# Fitting a helical minibinder to a LAGLIDADG protein

Greasy side chains gain from being buried, while charged ones pay for leaving water unless they find a partner. This site on a LAGLIDADG homing endonuclease domain-containing protein from Actinomycetota has both kinds, with methionines and aromatic rings lying near arginines and aspartates. Every structure and effect reported here comes from computer prediction, not measurement.

The target: MARRAGRLHVAGAMLYWAEGDKGSRNSARLTNSDPDLLVMFVRFLRTYFELPNEKLRVTCNLFADHLDRQVEIEQFWLDLLELPRTCLCKSSVNVYSKYSQKKRRNKLPYGTTRVGVNSTQVVQSIYGSIQEYGGFERPDWLD

The starting binder, 65 residues with two helices: NSEEKRKKIKKEMKKAKKEITKDIVDFFKNEDGEDEESKKKIDKKIDDFFEKLHKLREEYLAASQ

Here is the predicted structure of the unmutated complex.
Amino acid sequence: MARRAGRLHVAGAMLYWAEGDKGSRNSARLTNSDPDLLVMFVRFLRTYFELPNEKLRVTCNLFADHLDRQVEIEQFWLDLLELPRTCLCKSSVNVYSKYSQKKRRNKLPYGTTRVGVNSTQVVQSIYGSIQEYGGFERPDWLD
Amino acid sequence: NSEEKRKKIKKEMKKAKKEITKDIVDFFKNEDGEDEESKKKIDKKIDDFFEKLHKLREEYLAASQ
């Protein structure tokens, strides 16, 4: 494996392959509830693509039992990722969820959050890295 | 039969992806405390994951014949 890329590059490419949105050619996006996972993804993006903060977008996905904490949850993710509120997109709120009676707030105290960048170049680079590290030509059959 | 094999392979791929994701995230969460042995272990897990993925891909393509 290419040593100049480093461990974080391999790990970030694998993370995107495992958890990233593979349906878009114009946006590299990852949605998850695990704060550590999203921190790692943002670190990957910052390290290898030199992206200014204004290129990053954060969208929080909330349920009804998160509504009284919406601003707190949004700020939690922004603080964690070291991003200003100008990166925050309109939150997605599901007021009527079949999971609301299953106490989603106990399992997902901060909902899920999508972090992404609208860049064809970033998407192509990530997919190229996945193909190089995985030794195959097209990752789309792995979804 | 072929459909059943492909579904099983995709399930194994998803399981493998979740396992490696957990290991990678845990490693980078605690990176400052990781020694050279831990770095070699995560590198080996990453290599093992790609080897397993290649085998599952070959099985998937064969089941698609």

Mutations are always in the binder, and each step is compared with the current lead, the best design up to that point.

## Around target R7 and M14

What do A16L and K39D do to the starting design? They are expected to reduce affinity. Binder K39 lies against target R7, and D39 adds a salt bridge to it, while position 16 stays out of contact. The contacts do not explain the decline.

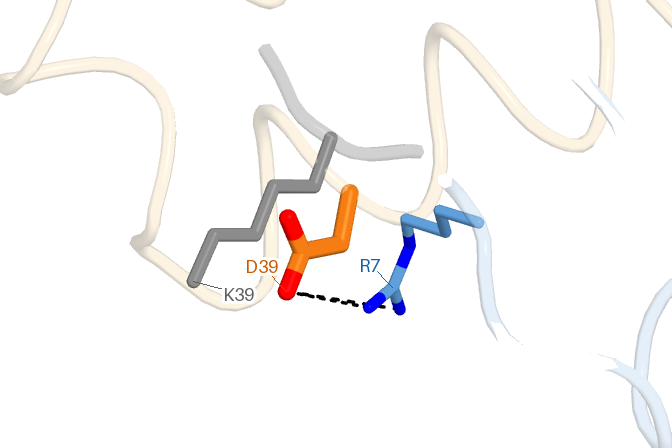
K39D beside target R7, with the old side chain gray, the new one orange and target residues blue. Each close-up shows one of several predicted models, with close polar atoms joined by dashes; the text goes by what most predictions agree on, which may be fewer bonds.

And R6K with K39T? This step is predicted to destabilize the complex greatly. T39 still touches target R7, and neither side chain at binder position 6 makes lasting contact. Binder E31 loses its salt bridge to target R43, which may contribute.

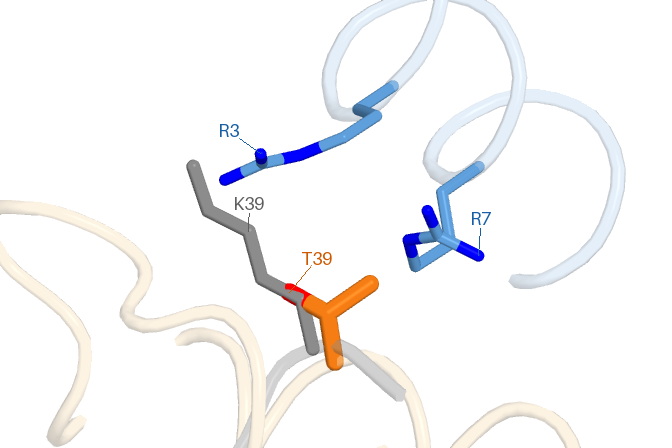
K39T with target R3 and R7.

How do F27M and F49H fare? Affinity is expected to fall. Binder F27 rests against target R7, whereas M27 only grazes target A11. F49 covers target M14 and W17, and the more polar H49 holds neither. Lost cover from either ring could be responsible.

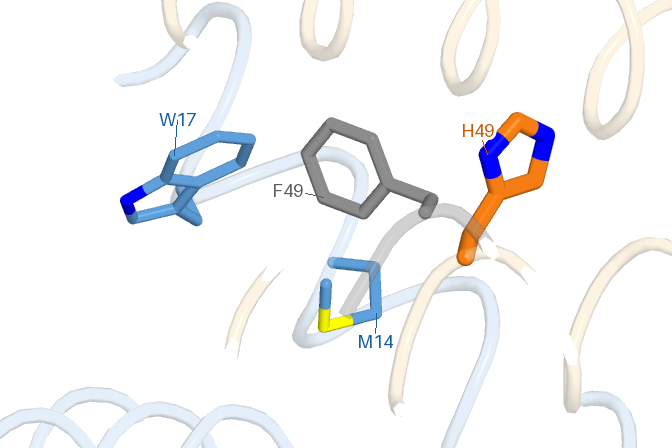
F49H with target M14 and W17.

## The face from target A11 to W17

What follows from K17Q and I24L? They are predicted to stabilize the complex, and this design becomes the current lead. Q17 keeps contact with target W17, giving up target A18 and a hydrogen bond to the L142 backbone, but also removing a positive charge near target K22. As the binder shifts, position 24 moves from target A11, M14 and M40 to V10 and A11. Relieved repulsion or a better nonpolar fit could explain the gain.

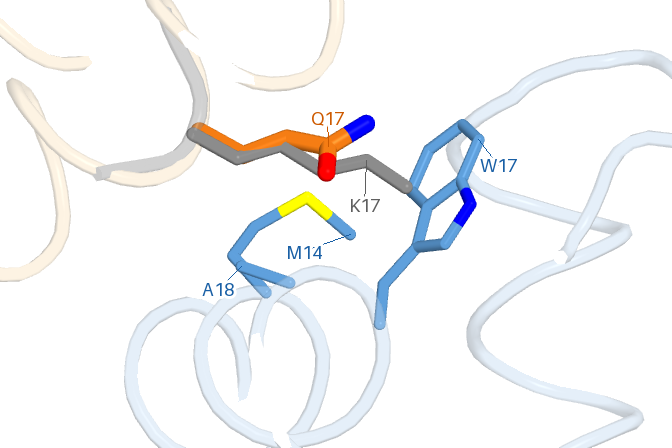
K17Q with target M14, W17 and A18, the old binder overlaid on the new pose.

What about M13T, L24R and F27H together? A large loss of affinity is expected, and the binder can no longer be placed reliably. In the current lead, these positions meet target F136, V10 and A11, and R7, respectively. Making all three more polar plausibly weakens that packing, though the new contacts are unknown.

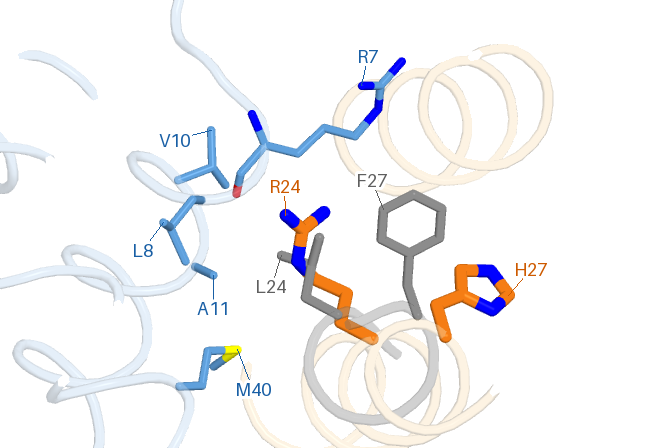
L24R and F27H overlaid on the earlier pose, with target R7, L8, V10, A11 and M40.

Where do F27M and L53R lead? The pair is predicted to destabilize the complex. M27 loses target R7. R53 leaves target W17 to lie along G134 and G135 and hydrogen-bond to the backbone of E132 and Y133. These polar bonds apparently do not repay the lost packing.

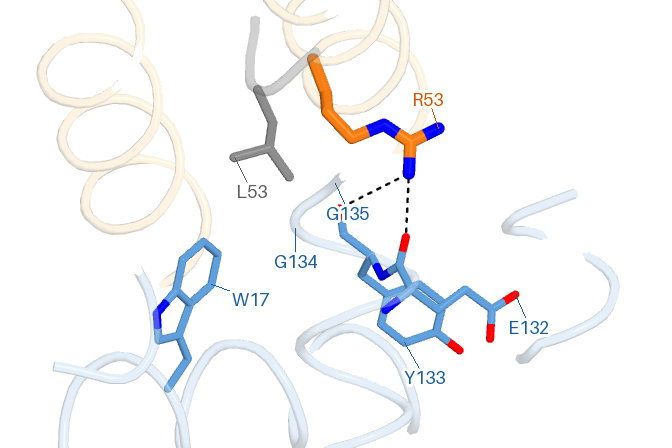
L53R with target W17, E132, Y133, G134 and G135.

What happens with D43H and L53M? Affinity is expected to drop sharply. Binder D43 forms a salt bridge with target R7, which H43 hardly reaches, and the pose shifts. M53 retains target W17, so the missing negative charge is the likelier cause.

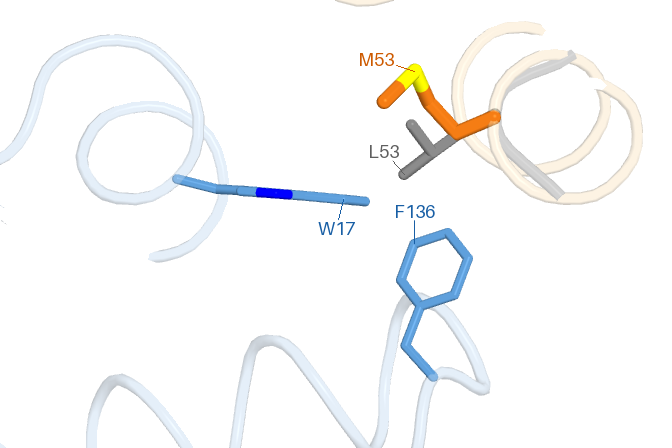
L53M with target W17 and F136, the old binder overlaid on the new pose.

## Target Y133, F136 and W141

How does the complex respond to K10E and F50H? It is predicted to become less stable. Binder K10 lies against target W141, a contact E10 lacks. H50 keeps target Y133 but loses V10, a nonpolar neighbor that probably suits phenylalanine better.

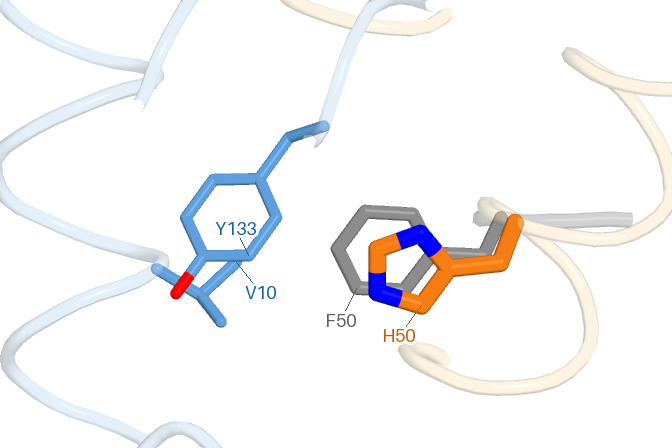
F50H with target V10 and Y133.

What if K10E comes with D43N and Y60E? This step is expected to reduce affinity. E10 again loses target W141, and E60 loses the contact that Y60 makes with target F136. Neutral N43 replaces the salt bridge to target R7 with a hydrogen bond. Any of the three could matter.

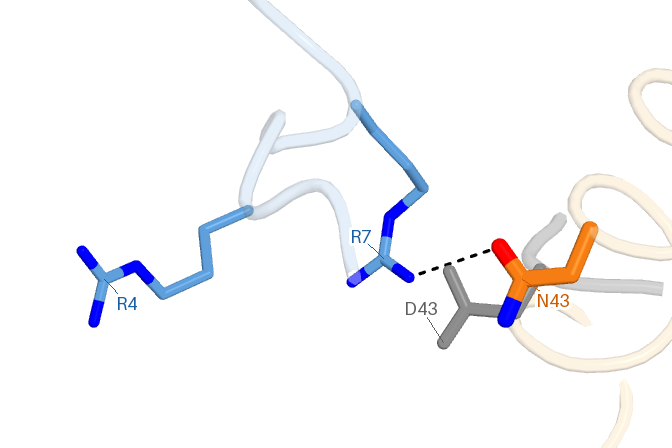
D43N with target R4 and R7.

## The patch around target A11 and M40

What is the effect of L24E and F28V? They are predicted to destabilize the complex severely. E24 trades target V10 for R7 and holds a charge against nonpolar A11. Binder F28 spans target R7, L8, M40 and R43, while the short V28 only brushes R43, probably leaving the patch underfilled.

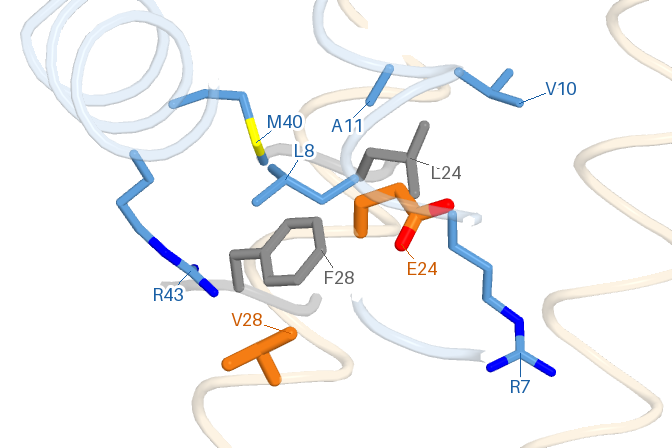
F28V and L24E with target R7, L8, V10, A11, M40 and R43.

And L24D with F49L? A steep fall in affinity is expected. D24 leaves target V10 and sits against A11 and M40, neither of which can balance its charge. L49 loses target M14. Every charged residue tried at binder position 24 accompanies a large loss, suggesting a nonpolar preference, though none is tested alone.

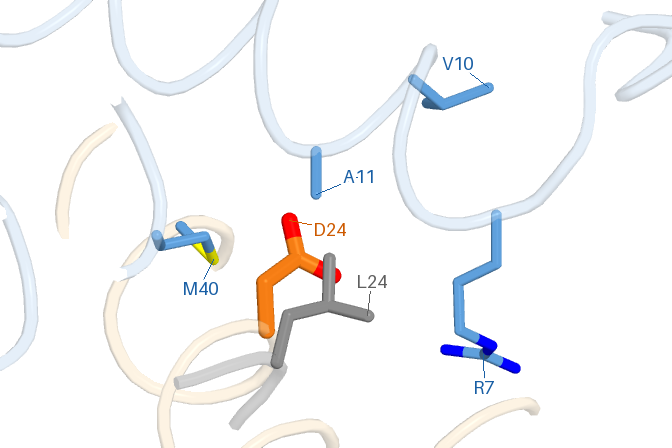
L24D with target R7, V10, A11 and M40.

What comes of F28W and Y60Q? The complex is predicted to be far less stable. W28 keeps target L8, M40 and R43 but loses R7, and Q60 loses target F136. Tryptophan may be too bulky here, or the missing tyrosine ring may be the cost.

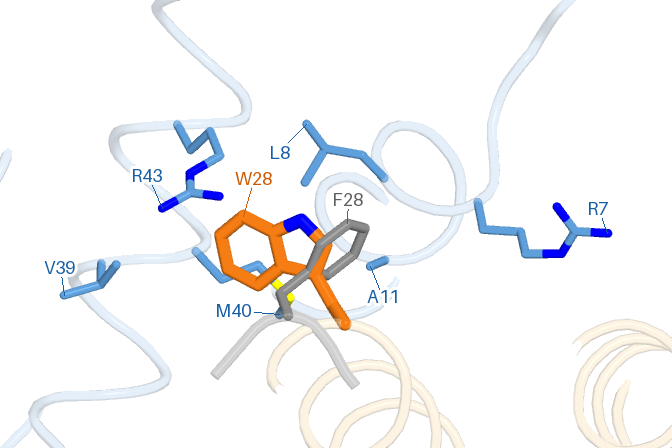
F28W with target R7, L8, A11, V39, M40 and R43.

## From target Y133 across to L15

How do F50I and L53M compare? Affinity is expected to stay about the same, so the current lead stands. I50 keeps target Y133, and binder I46 takes up the contact with target V10. M53 holds target W17 and adds G134. These nonpolar swaps appear tolerable, which further implicates D43H in the earlier loss with L53M.

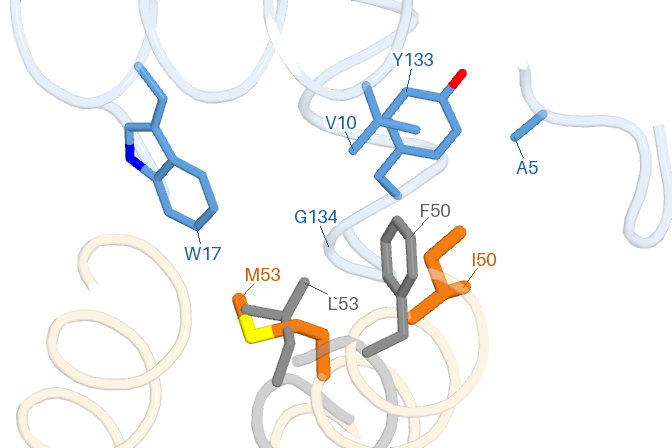
F50I and L53M with target A5, V10, W17, Y133 and G134.

What do K14R, T21V and V25A bring? They are expected to enhance affinity, and all three are carried forward. Binder R14 settles against target A18 and hydrogen-bonds to the D143 backbone, despite nearing the positive target K22. V21 replaces threonine's hydroxyl with a methyl and adds target M14 to its L15 contact. A25 keeps target M40 but releases D36 and L37. The new hydrogen bond and greasier center are both plausible contributors.

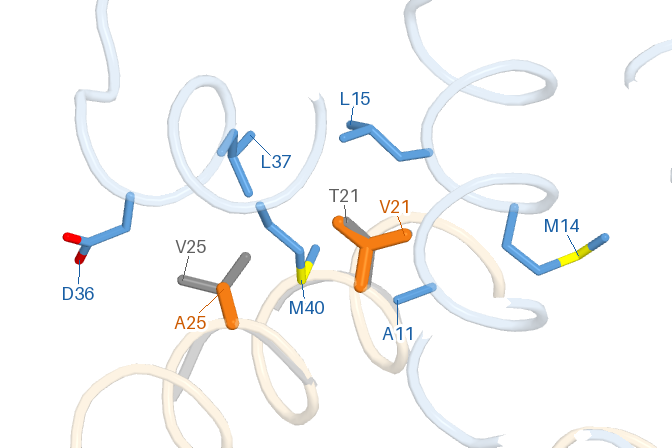
T21V and V25A with target A11, M14, L15, D36, L37 and M40.

What about V21K with R57Q? Strong destabilization of the complex is predicted. K21 gains a salt bridge to target E19 and touches L37, but leaves M14 and lays a charged side chain across L15. Q57 moves its hydrogen bond from the backbone of target G135 to that of G134. The salt bridge may not cover the cost of partly burying lysine.

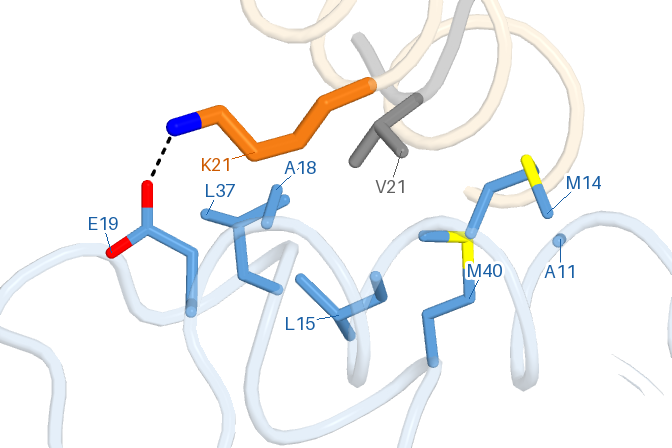
V21K with target A11, M14, L15, A18, E19, L37 and M40.

## Target M40, W141 and the arginines

What changes with F28L and L61I? The pair is predicted to stabilize the complex and joins the current lead. L28 retains target R7, L8 and M40, and its backbone hydrogen-bonds to target R43. Position 61 has no lasting contact before or after. Leucine may fit this patch better than a ring or the smaller valine, although its effect is not isolated.

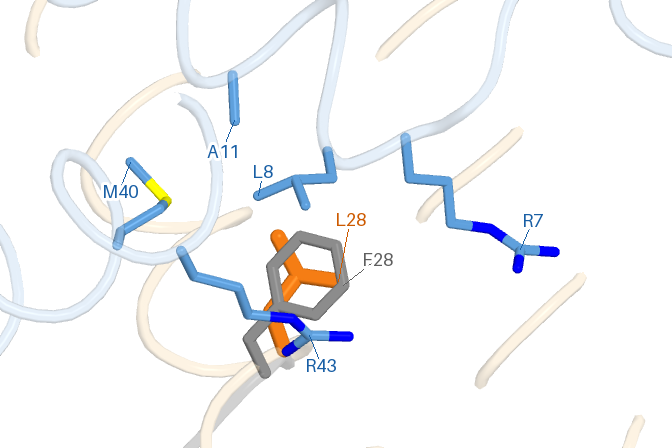
F28L with target R7, L8, A11, M40 and R43.

How does V21K behave alongside L56V? Affinity is expected to fall greatly, and no reliable binding arrangement emerges. Binder V21 covers target M14 and L15, whereas L56 only skims target W141. Lysine at 21 is therefore the stronger suspect, though the variant's contacts cannot be read.

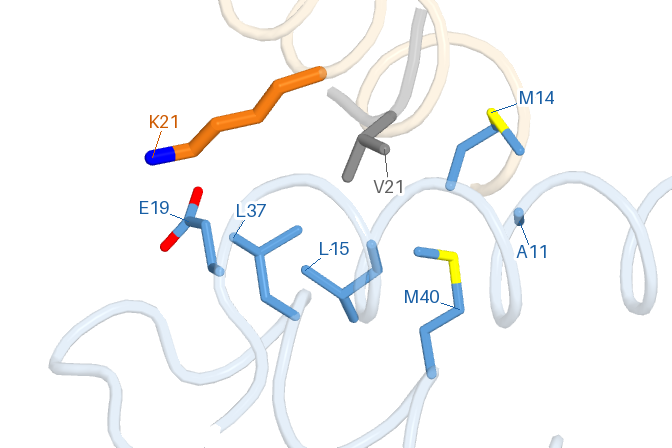
V21K overlaid on the earlier pose, with target A11, M14, L15, E19, L37 and M40.

What results from V21A, D47V and Y60P? They are predicted to destabilize the complex markedly. A21 keeps target L15 but no longer reaches M14, and V47 loses the salt bridge from D47 to target R3. P60 loses target W141, the current partner of Y60, and proline may also distort the helix.

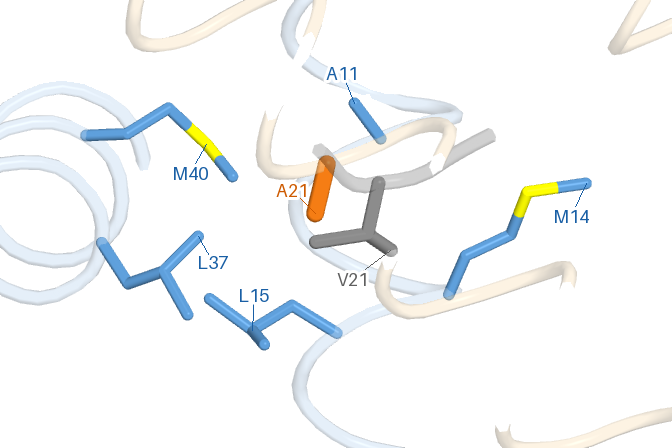
V21A with target A11, M14, L15, L37 and M40.

And K18L with D43E? Little change in affinity is expected, and neither mutation is kept. L18 adds target A18 to its contact with E19. E43 loses target R3 but preserves the salt bridge to R7, consistent with either acid serving here.

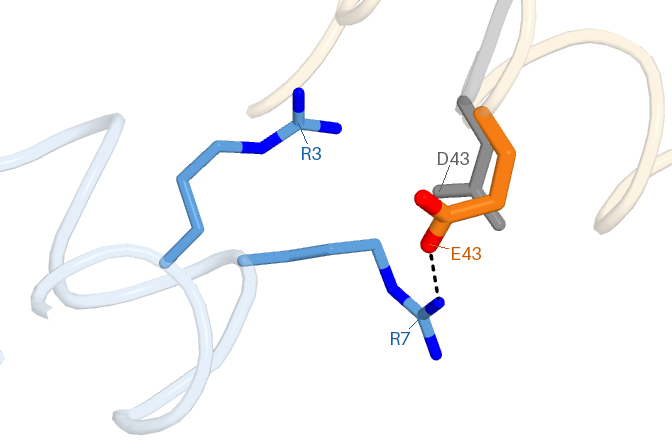
D43E with target R3 and R7.

## What this target wants

The best design carries K14R, Q17 in place of K17, T21V, I24L, V25A, F28L and L61I. It has a confidently modelled interface and is expected to have much higher affinity than the start.

Its sequence: NSEEKRKKIKKEMRKAQKEIVKDLADFLKNEDGEDEESKKKIDKKIDDFFEKLHKLREEYIAASQ

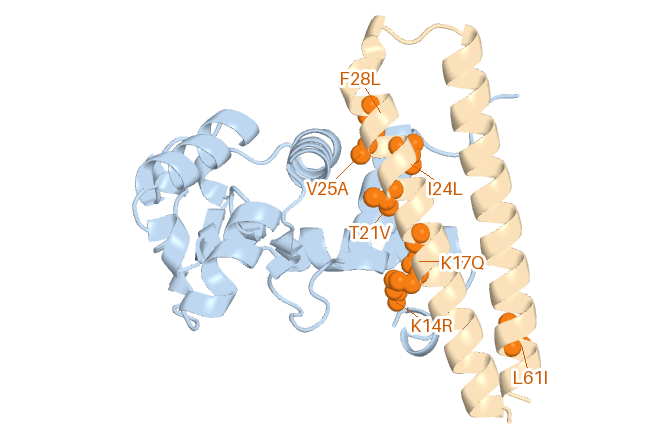
The whole final complex, with the target pale blue, the binder pale orange and side chains that differ from the start as orange spheres.

Because mutations come in groups, preferences at single positions are inferences. The predictions favor a nonpolar center of moderate size: binder V21 on target M14 and L15, L24 on V10 and A11, and L28 on L8 and M40, with A25 alongside. They also favor keeping binder F27 against target R7, F49 on M14, Y60 on W141, and nonpolar residues at 50 and 53 facing target Y133 and W17.

At the rim, the favored designs have an acid at binder position 43 for target R7, D47 for target R3, and neutral Q17 beside target W17. Binder K10, R14 and R57 hydrogen-bond to the target backbone at D140, D143 and G135, respectively.

The predictions argue against charges at binder positions 21 and 24, alanine at 21, valine or tryptophan at 28, glutamate at 10, and polar replacements for the aromatic rings. An added salt bridge does not by itself promise a better design.